# A nanobody against the RNA chaperone Hfq

The target is the RNA chaperone Hfq from Thermoactinomycetaceae.

Target sequence: MDNIQENFLTQLVERNMPVTLFLVNGFQYRGVIRDFDKFTISIEAEGNQFLIFKKMVSTIQTQSPVIAM

Starting nanobody: QVQLQESGGGLVQPGGSLRLSCAASGFIFRLNIMSWVRQAPGEGREWVSGIERFDDDSDYADSVKGRFTIARDNVKNTLYLLMDSLKSDDTAVYYCAKINYGDRYTISDELVSWGQGTQVTVSS

In silico complex, binder last:
Amino acid sequence: MDNIQENFLTQLVERNMPVTLFLVNGFQYRGVIRDFDKFTISIEAEGNQFLIFKKMVSTIQTQSPVIAM
Amino acid sequence: QVQLQESGGGLVQPGGSLRLSCAASGFIFRLNIMSWVRQAPGEGREWVSGIERFDDDSDYADSVKGRFTIARDNVKNTLYLLMDSLKSDDTAVYYCAKINYGDRYTISDELVSWGQGTQVTVSS
Repeated sequence: MDNIQENFLTQLVERNMPVTLFLVNGFQYRGVIRDFDKFTISIEAEGNQFLIFKKMVSTIQTQSPVIAM
Repeated sequence: QVQLQESGGGLVQPGGSLRLSCAASGFIFRLNIMSWVRQAPGEGREWVSGIERFDDDSDYADSVKGRFTIARDNVKNTLYLLMDSLKSDDTAVYYCAKINYGDRYTISDELVSWGQGTQVTVSS
């Protein structure tokens, strides 16, 4: 099941939490995830909007807990 | 603030049909797993059906399979339950539910936001 991934992303979008997206190619994006679908994530960073394919994402880092345990 | 408002309940004869609606606001409807849960008098809550956020993948309790259909309209932010071939055992208050954490089967009060419910009564 991909419930953890999509629950996590839903919270990031709804709460407008700043994140760092680390990509498998070594690039990273610091910003706010604005939307996502099954294959992609839309992130706004430094006034630009980027469409990131999920398969390129290694890690999503937040500064605060996203899912209550 | 999450708001879920059910409607469409009522009194119906066995074999009849009803369409329940749940108007949703206060959250991004299309990004959330939704479900229907019912509670008959004197009983605990019983999961009825759940639907995923992207591919309309859905599932049903065995007691309602083939008779009930869950659907969502992400433009109108509305969840539906189409109920056919109703039986007296379907008499209950039906709740719309937003899954805050978990999957389409989750019924824990700590993990789910509920509507106020709509009464369905099946009697001849």

Every structure and binding outcome here is a computed prediction, not a measurement.

## CDR3 and CDR1 beside the Hfq helix

The predicted verdict on N100Q (nanobody positions are numbered sequentially) is essentially unchanged binding. This CDR3 asparagine only grazes Hfq Q11, and the longer glutamine does the same. The neighbouring Y101 gains packing against Hfq M69, to no evident benefit, so the starting design remains the baseline.

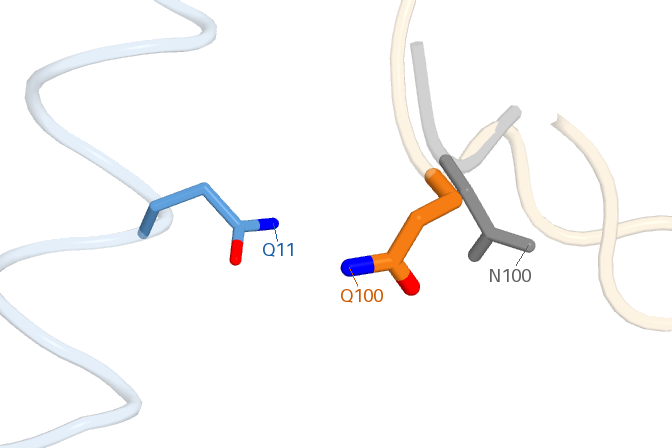
N100Q beside Hfq Q11, with the old side chain in gray, the new one in orange and target residues in blue. Only one of the repeated predictions is pictured each time, with dashes for its possible hydrogen bonds; the text counts only contacts that most of the models share.

With F27L+L31K, the modelled interaction is strongly disfavoured. In CDR1, F27 merely brushes Hfq E14, whereas L31 rests on Hfq V13 and F36 and makes a backbone hydrogen bond to Hfq T10. The variant cannot be placed reliably. A charge on that hydrophobic patch is the likely problem, though the two mutations are not separated.

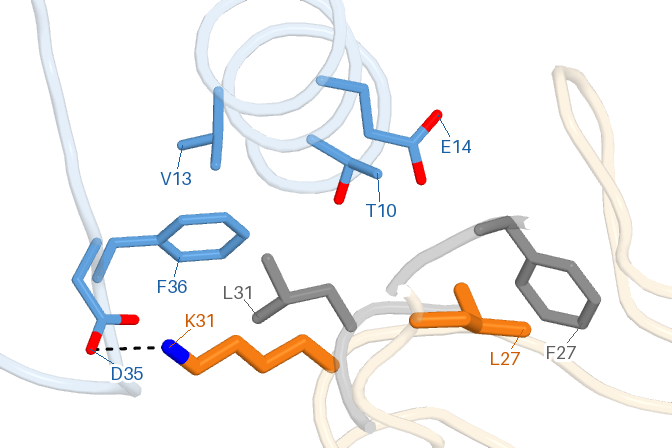
F27L+L31K with Hfq T10, V13, E14, D35 and F36.

Carrying V112A, the computed complex appears about as stable as the baseline. Neither side chain at this CDR3 position keeps a contact with Hfq, and the mutation is not carried forward.

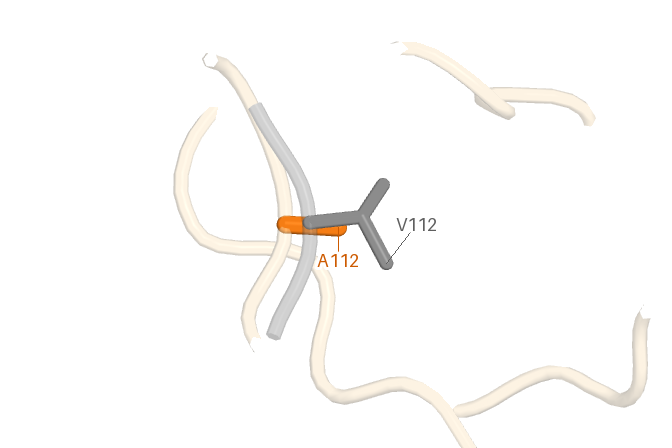
V112A, with no Hfq residue near enough to be drawn.

R30N+L31T is flagged for a large drop in predicted affinity. It removes the charge that pairs R30 with Hfq D35 and offers Hfq V13 and F36 a smaller, more polar partner. No dependable binding mode emerges, plausibly because adjacent CDR1 anchors are weakened together.

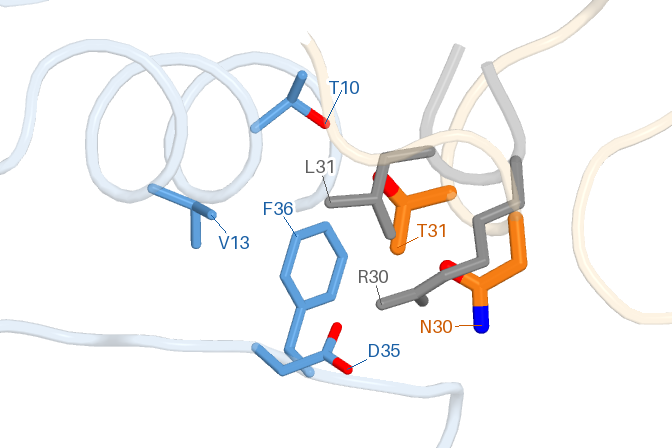
R30N+L31T with Hfq T10, V13, D35 and F36.

## Around the acidic residues of Hfq

For R30N+R53N, the prediction is greatly reduced binding. In the baseline, R53 of CDR2 lies against Hfq E6, forms a salt bridge with it and hydrogen-bonds to Hfq N7, while R30 pairs with Hfq D35. Short, neutral asparagines can reproduce neither ion pair, which may be why the nanobody finds no convincing orientation.

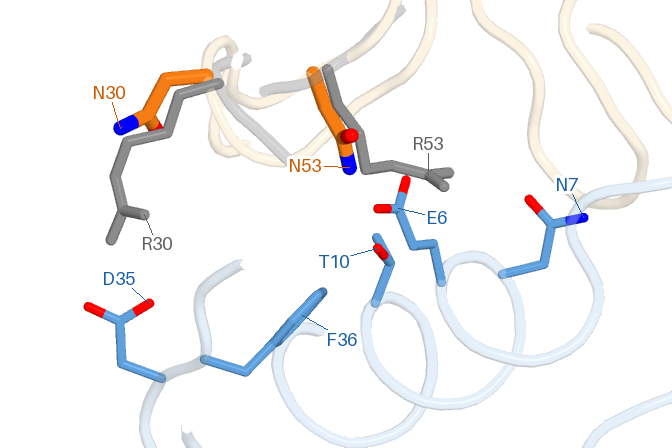
R30N+R53N with Hfq E6, N7, T10, D35 and F36.

Under R30N+I33T, the interaction is expected to be disfavoured. The bridge to Hfq D35 disappears, as does the glancing contact of I33 with Hfq N3. Binder I28 also loses its backbone hydrogen bond to Hfq E14. New links from K98 to Hfq E14 and from N100 to Hfq Q11 apparently fail to compensate. The damage is milder than in the earlier R30N variants, suggesting that L31T and R53N have costs of their own.

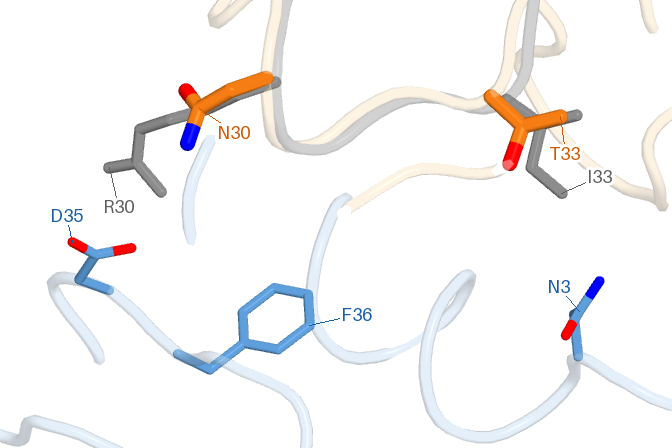
R30N+I33T with Hfq N3, D35 and F36.

With I28R+R104L, the modelled complex appears more stable than the baseline. R28 keeps the isoleucine's packing and backbone hydrogen bond at Hfq E14, and adds packing on Hfq V13, a hydrogen bond to the backbone of Hfq R34 and a salt bridge with Hfq D35. Elsewhere, R53 gains a hydrogen bond to Hfq T10 and F54 comes off Hfq E6.

Position 104 has no steady contact either way, so R28 is the probable contributor, its long stem and charged tip suiting a hydrophobic patch beside an acid. Both mutations enter the baseline.

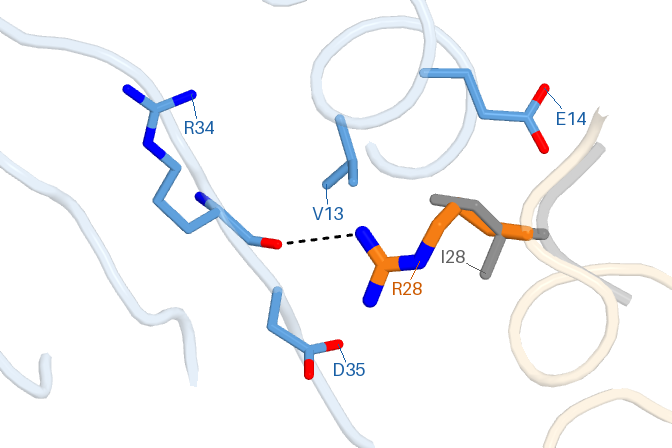
I28R with Hfq V13, E14, R34 and D35.

## Along the helix, from Hfq E6 to E14

Predicted affinity goes down with N32S+G102I. Serine does not keep the hydrogen bond from N32 to Hfq E14, and the isoleucine, replacing a glycine close to Hfq N7, only skims Hfq A68. The nanobody shifts, and R28 and L31 lose their backbone hydrogen bonds to Hfq E14 and T10. Either the shorter reach at 32 or the added bulk at 102 could be responsible.

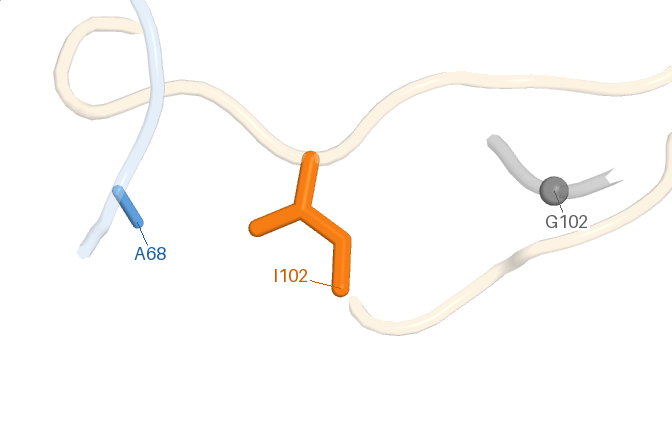
G102I beside Hfq A68, with the old binder laid onto the new pose.

The computed verdict on N100Q+I107L is improved binding. Where N100 only grazes Hfq N7 and Q11, Q100 makes a backbone hydrogen bond to that same Q11. Position 107 has no regular target partner before or after, and binder D56 stops packing against Hfq K38. Since N100Q alone is neutral in the starting design, the gain may depend on I107L or on the changed background; the contacts do not settle which. Both mutations are carried forward.

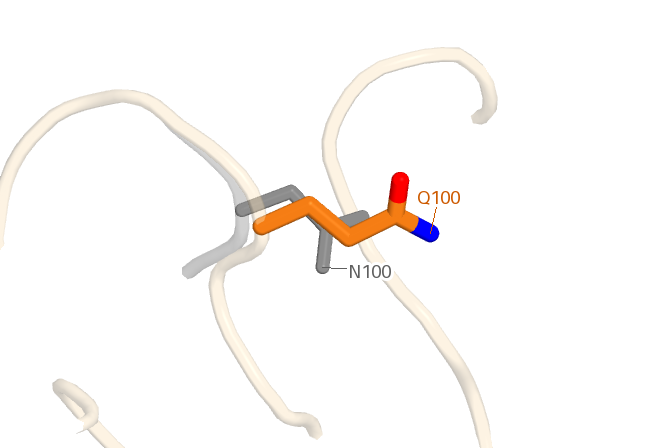
N100Q, with no Hfq residue near enough to be drawn.

Under N32I+R53Y, association is predicted to be strongly disfavoured. An isoleucine side chain cannot hydrogen-bond to Hfq E14 as N32 does. Tyrosine lacks the charge R53 presents to Hfq E6 and is unlikely to copy its hydrogen bonds to both Hfq N7 and T10. The variant has no trustworthy docked position, so this reading rests on the old contacts.

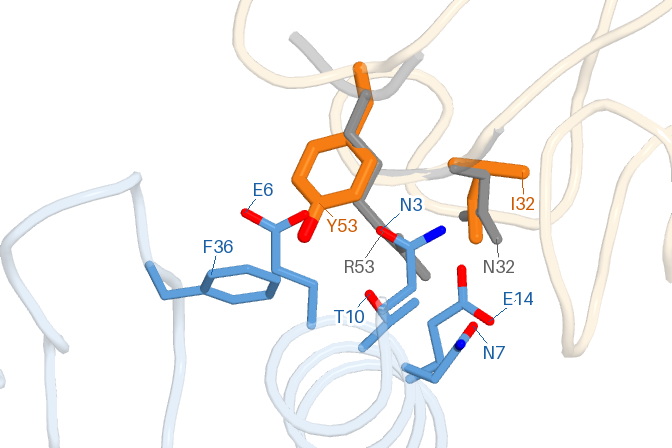
N32I+R53Y laid onto the baseline pose, with Hfq E6, N7, T10 and E14.

Carrying R28I+L104R, the predicted complex appears less stable than the baseline. This double reversion leaves I28 engaging only Hfq E14, without the arginine's reach to Hfq V13, R34 and D35. Binder F54 returns to Hfq E6, and D55 replaces D56 as the salt-bridge partner of Hfq K38. The result again points to R28, although position 104 again changes with it.

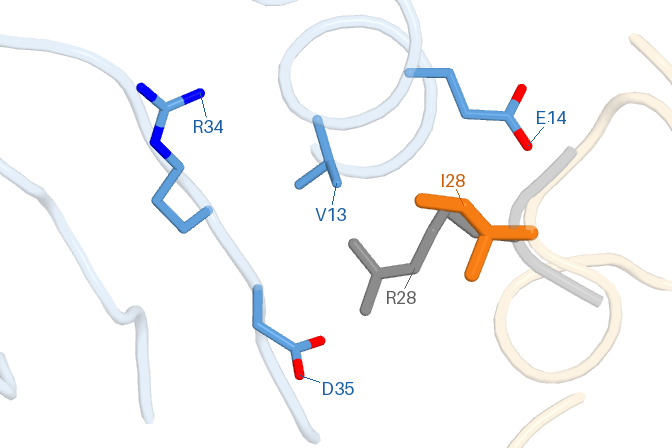
R28I with Hfq V13, E14, R34 and D35.

## The surfaces around Hfq F8 and F36

Predicted affinity goes up with Y101W. The CDR3 tyrosine lies against Hfq N7 and I67; tryptophan keeps both and extends to Hfq F8 and Q11. Its larger ring system probably covers more of the surface where the helix meets the loop bearing I67. As the only mutation, it can take the credit, and it joins the baseline.

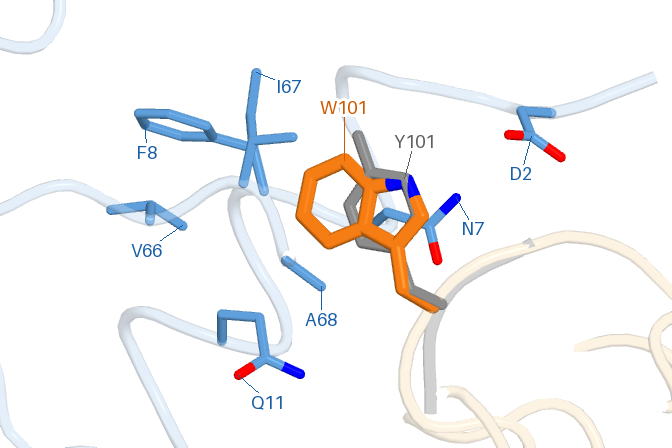
Y101W among Hfq N7, F8, Q11, V66 and I67.

The modelled verdict on R30K+G102Q is greatly reduced binding. Lysine preserves the bridge to Hfq D35, but Q102 gives up the glycine's backbone hydrogen bond to Hfq N7 for faint contacts with Hfq I67 and A68. The nanobody moves, breaking the links from K98 to Hfq E14, Q100 to Hfq Q11 and W101 to Hfq F8. New packing on Hfq M1 and E14 does not make up for this. Both variants that enlarge G102 shift the pose, suggesting there is little room for a side chain.

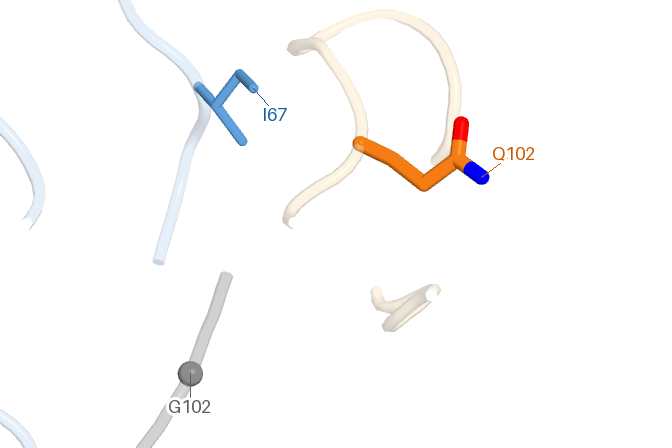
G102Q beside Hfq I67, with the old binder laid onto the new pose.

With N32L+F54I, the computed interaction is disfavoured. I54 still sits against Hfq F36 and D37, but L32 loses the hydrogen bond to Hfq E14. CDR1 contacts rearrange: F27 settles onto Hfq T10, V13 and E14, while R28 leaves Hfq V13 and both R28 and L31 lose their backbone hydrogen bonds. Those two bonds also vanish in the N32S variant, so N32 may help hold the loop in register.

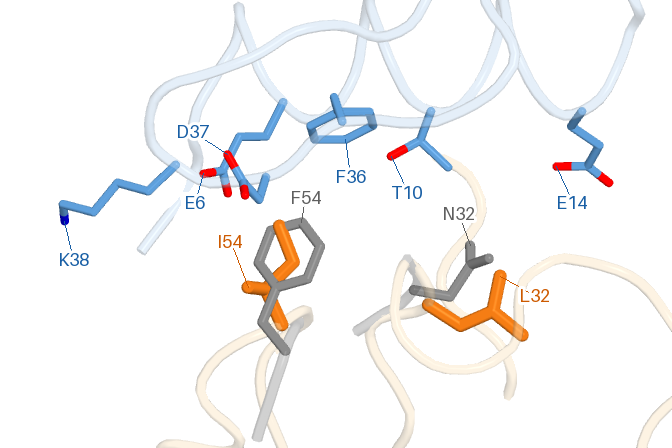
N32L+F54I with Hfq E6, T10, E14, F36 and D37.

Carrying R30L+W101S, the modelled complex appears far less stable than the baseline. Leucine cannot form an ion pair with Hfq D35, and serine is much too small to span Hfq N7, F8, Q11 and I67. With contacts in two loops presumably gone, no reliable arrangement is found.

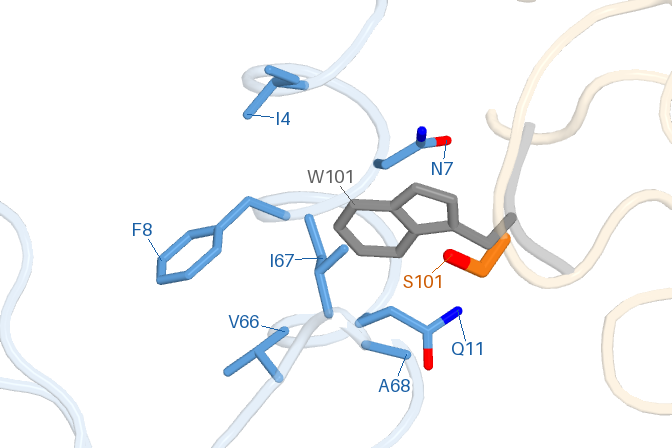
W101S among Hfq I4, N7, F8, Q11 and I67.

## Hfq D35 and the helix–loop junction

R28I+W101F is flagged for lower predicted affinity. I28 holds on to Hfq E14 but lacks the arginine's contacts with Hfq V13, R34 and D35. F101 retains Hfq N7 and I67 while losing Hfq F8 and Q11, which suggests that the size of the aromatic ring matters. Either loss could contribute.

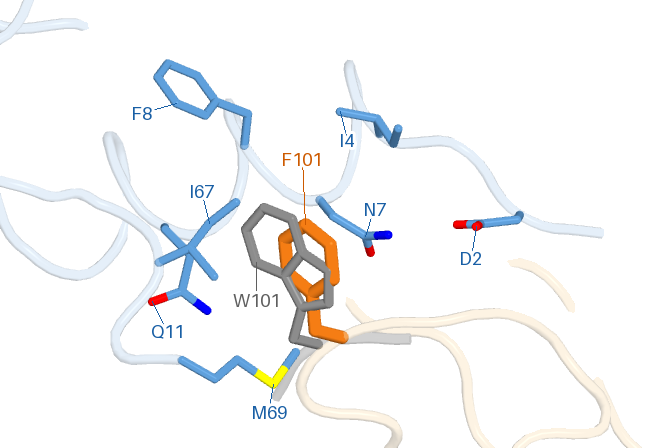
W101F among Hfq N7, F8, Q11, I67 and M69.

For R28T+W101F, the prediction is greatly reduced binding. Phenylalanine again covers only Hfq N7 and I67, and T28 keeps just the backbone hydrogen bond to Hfq E14. This variant differs from the previous one only at position 28, so the steeper fall plausibly reflects threonine lacking even the isoleucine's packing on Hfq E14.

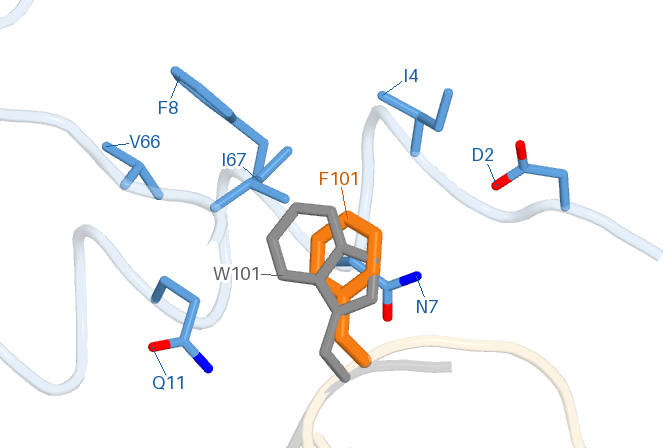
W101F among Hfq N7, F8, Q11, V66 and I67.

Under R30T+L111I, the interaction is expected to be disfavoured. T30 loses the salt bridge to Hfq D35 and finds no lasting substitute, while position 111 in CDR3 has no steady contact in either form. The missing charge is the simplest explanation, implying that R30 is useful even with R28 available to the same aspartate.

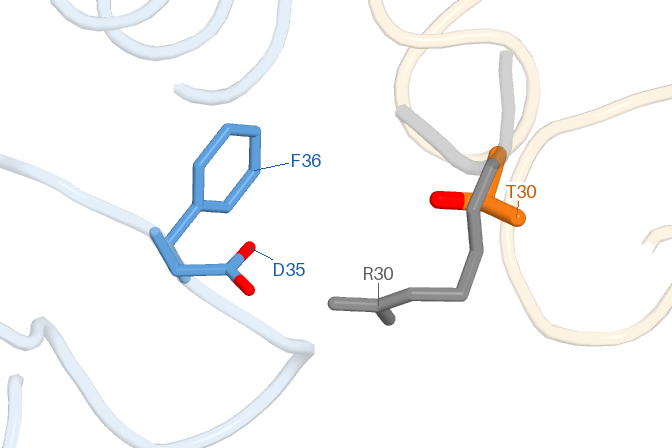
R30T with Hfq D35 and F36.

With R28T+W101Y, the computed complex appears far less stable than the baseline. The arginine's network shrinks to a passing touch on Hfq E14, tyrosine reaches Hfq N7 and I67 but not F8 or Q11, and binder D103 comes away from Hfq M1. Smaller side chains at 28 and 101 again seem to loosen CDR1 and CDR3 together.

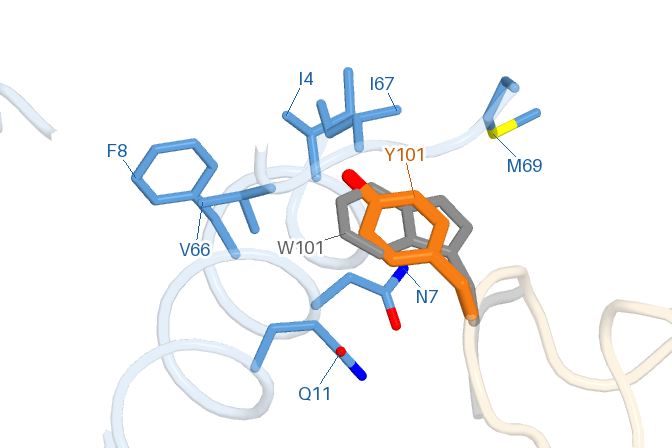
W101Y among Hfq N7, F8, Q11, V66 and I67.

## What Hfq wants from a binder

The best design carries I28R+N100Q+Y101W+R104L+I107L. It is predicted to bind far better than the starting nanobody, with moderate confidence in the modelled interface.

Final sequence: QVQLQESGGGLVQPGGSLRLSCAASGFRFRLNIMSWVRQAPGEGREWVSGIERFDDDSDYADSVKGRFTIARDNVKNTLYLLMDSLKSDDTAVYYCAKIQWGDLYTLSDELVSWGQGTQVTVSS

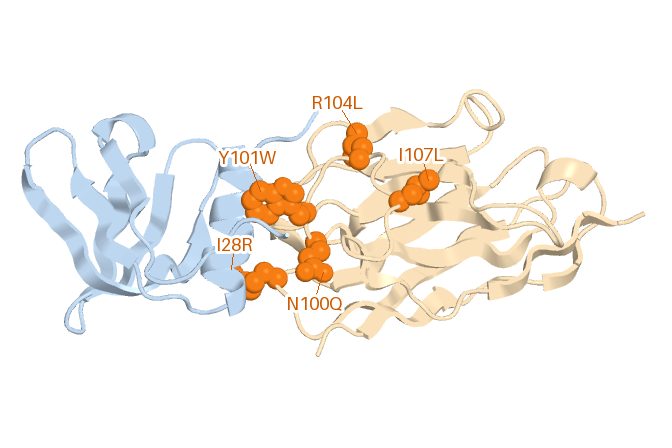
The whole final complex, with Hfq in pale blue, the nanobody in pale orange and side chains that differ from the start as orange spheres.

The predictions favour long, positively charged side chains facing the target's acids: R28 and R30 at Hfq D35, R53 at Hfq E6 and K98 at Hfq E14, although K98 is never varied. They also favour nonpolar packing, with L31 on Hfq V13 and F36, a hydrophobic residue at 54 against Hfq F36 and D37, and tryptophan at 101 spanning Hfq N7, F8, Q11 and I67. That tryptophan is the only gain traced to a single mutation. Hydrogen bonds along the helix complete the fit, from N32 to Hfq E14, Q100 to Hfq Q11 and G102 to Hfq N7.

The changes to avoid, inferred from paired mutations, are neutralising 28, 30 or 53, putting a polar or charged residue at 31, removing the amide at 32, shrinking 101 and adding bulk at 102. Positions 104, 107, 111 and 112 make no steady contact with Hfq, so any influence they have on predicted binding is probably indirect.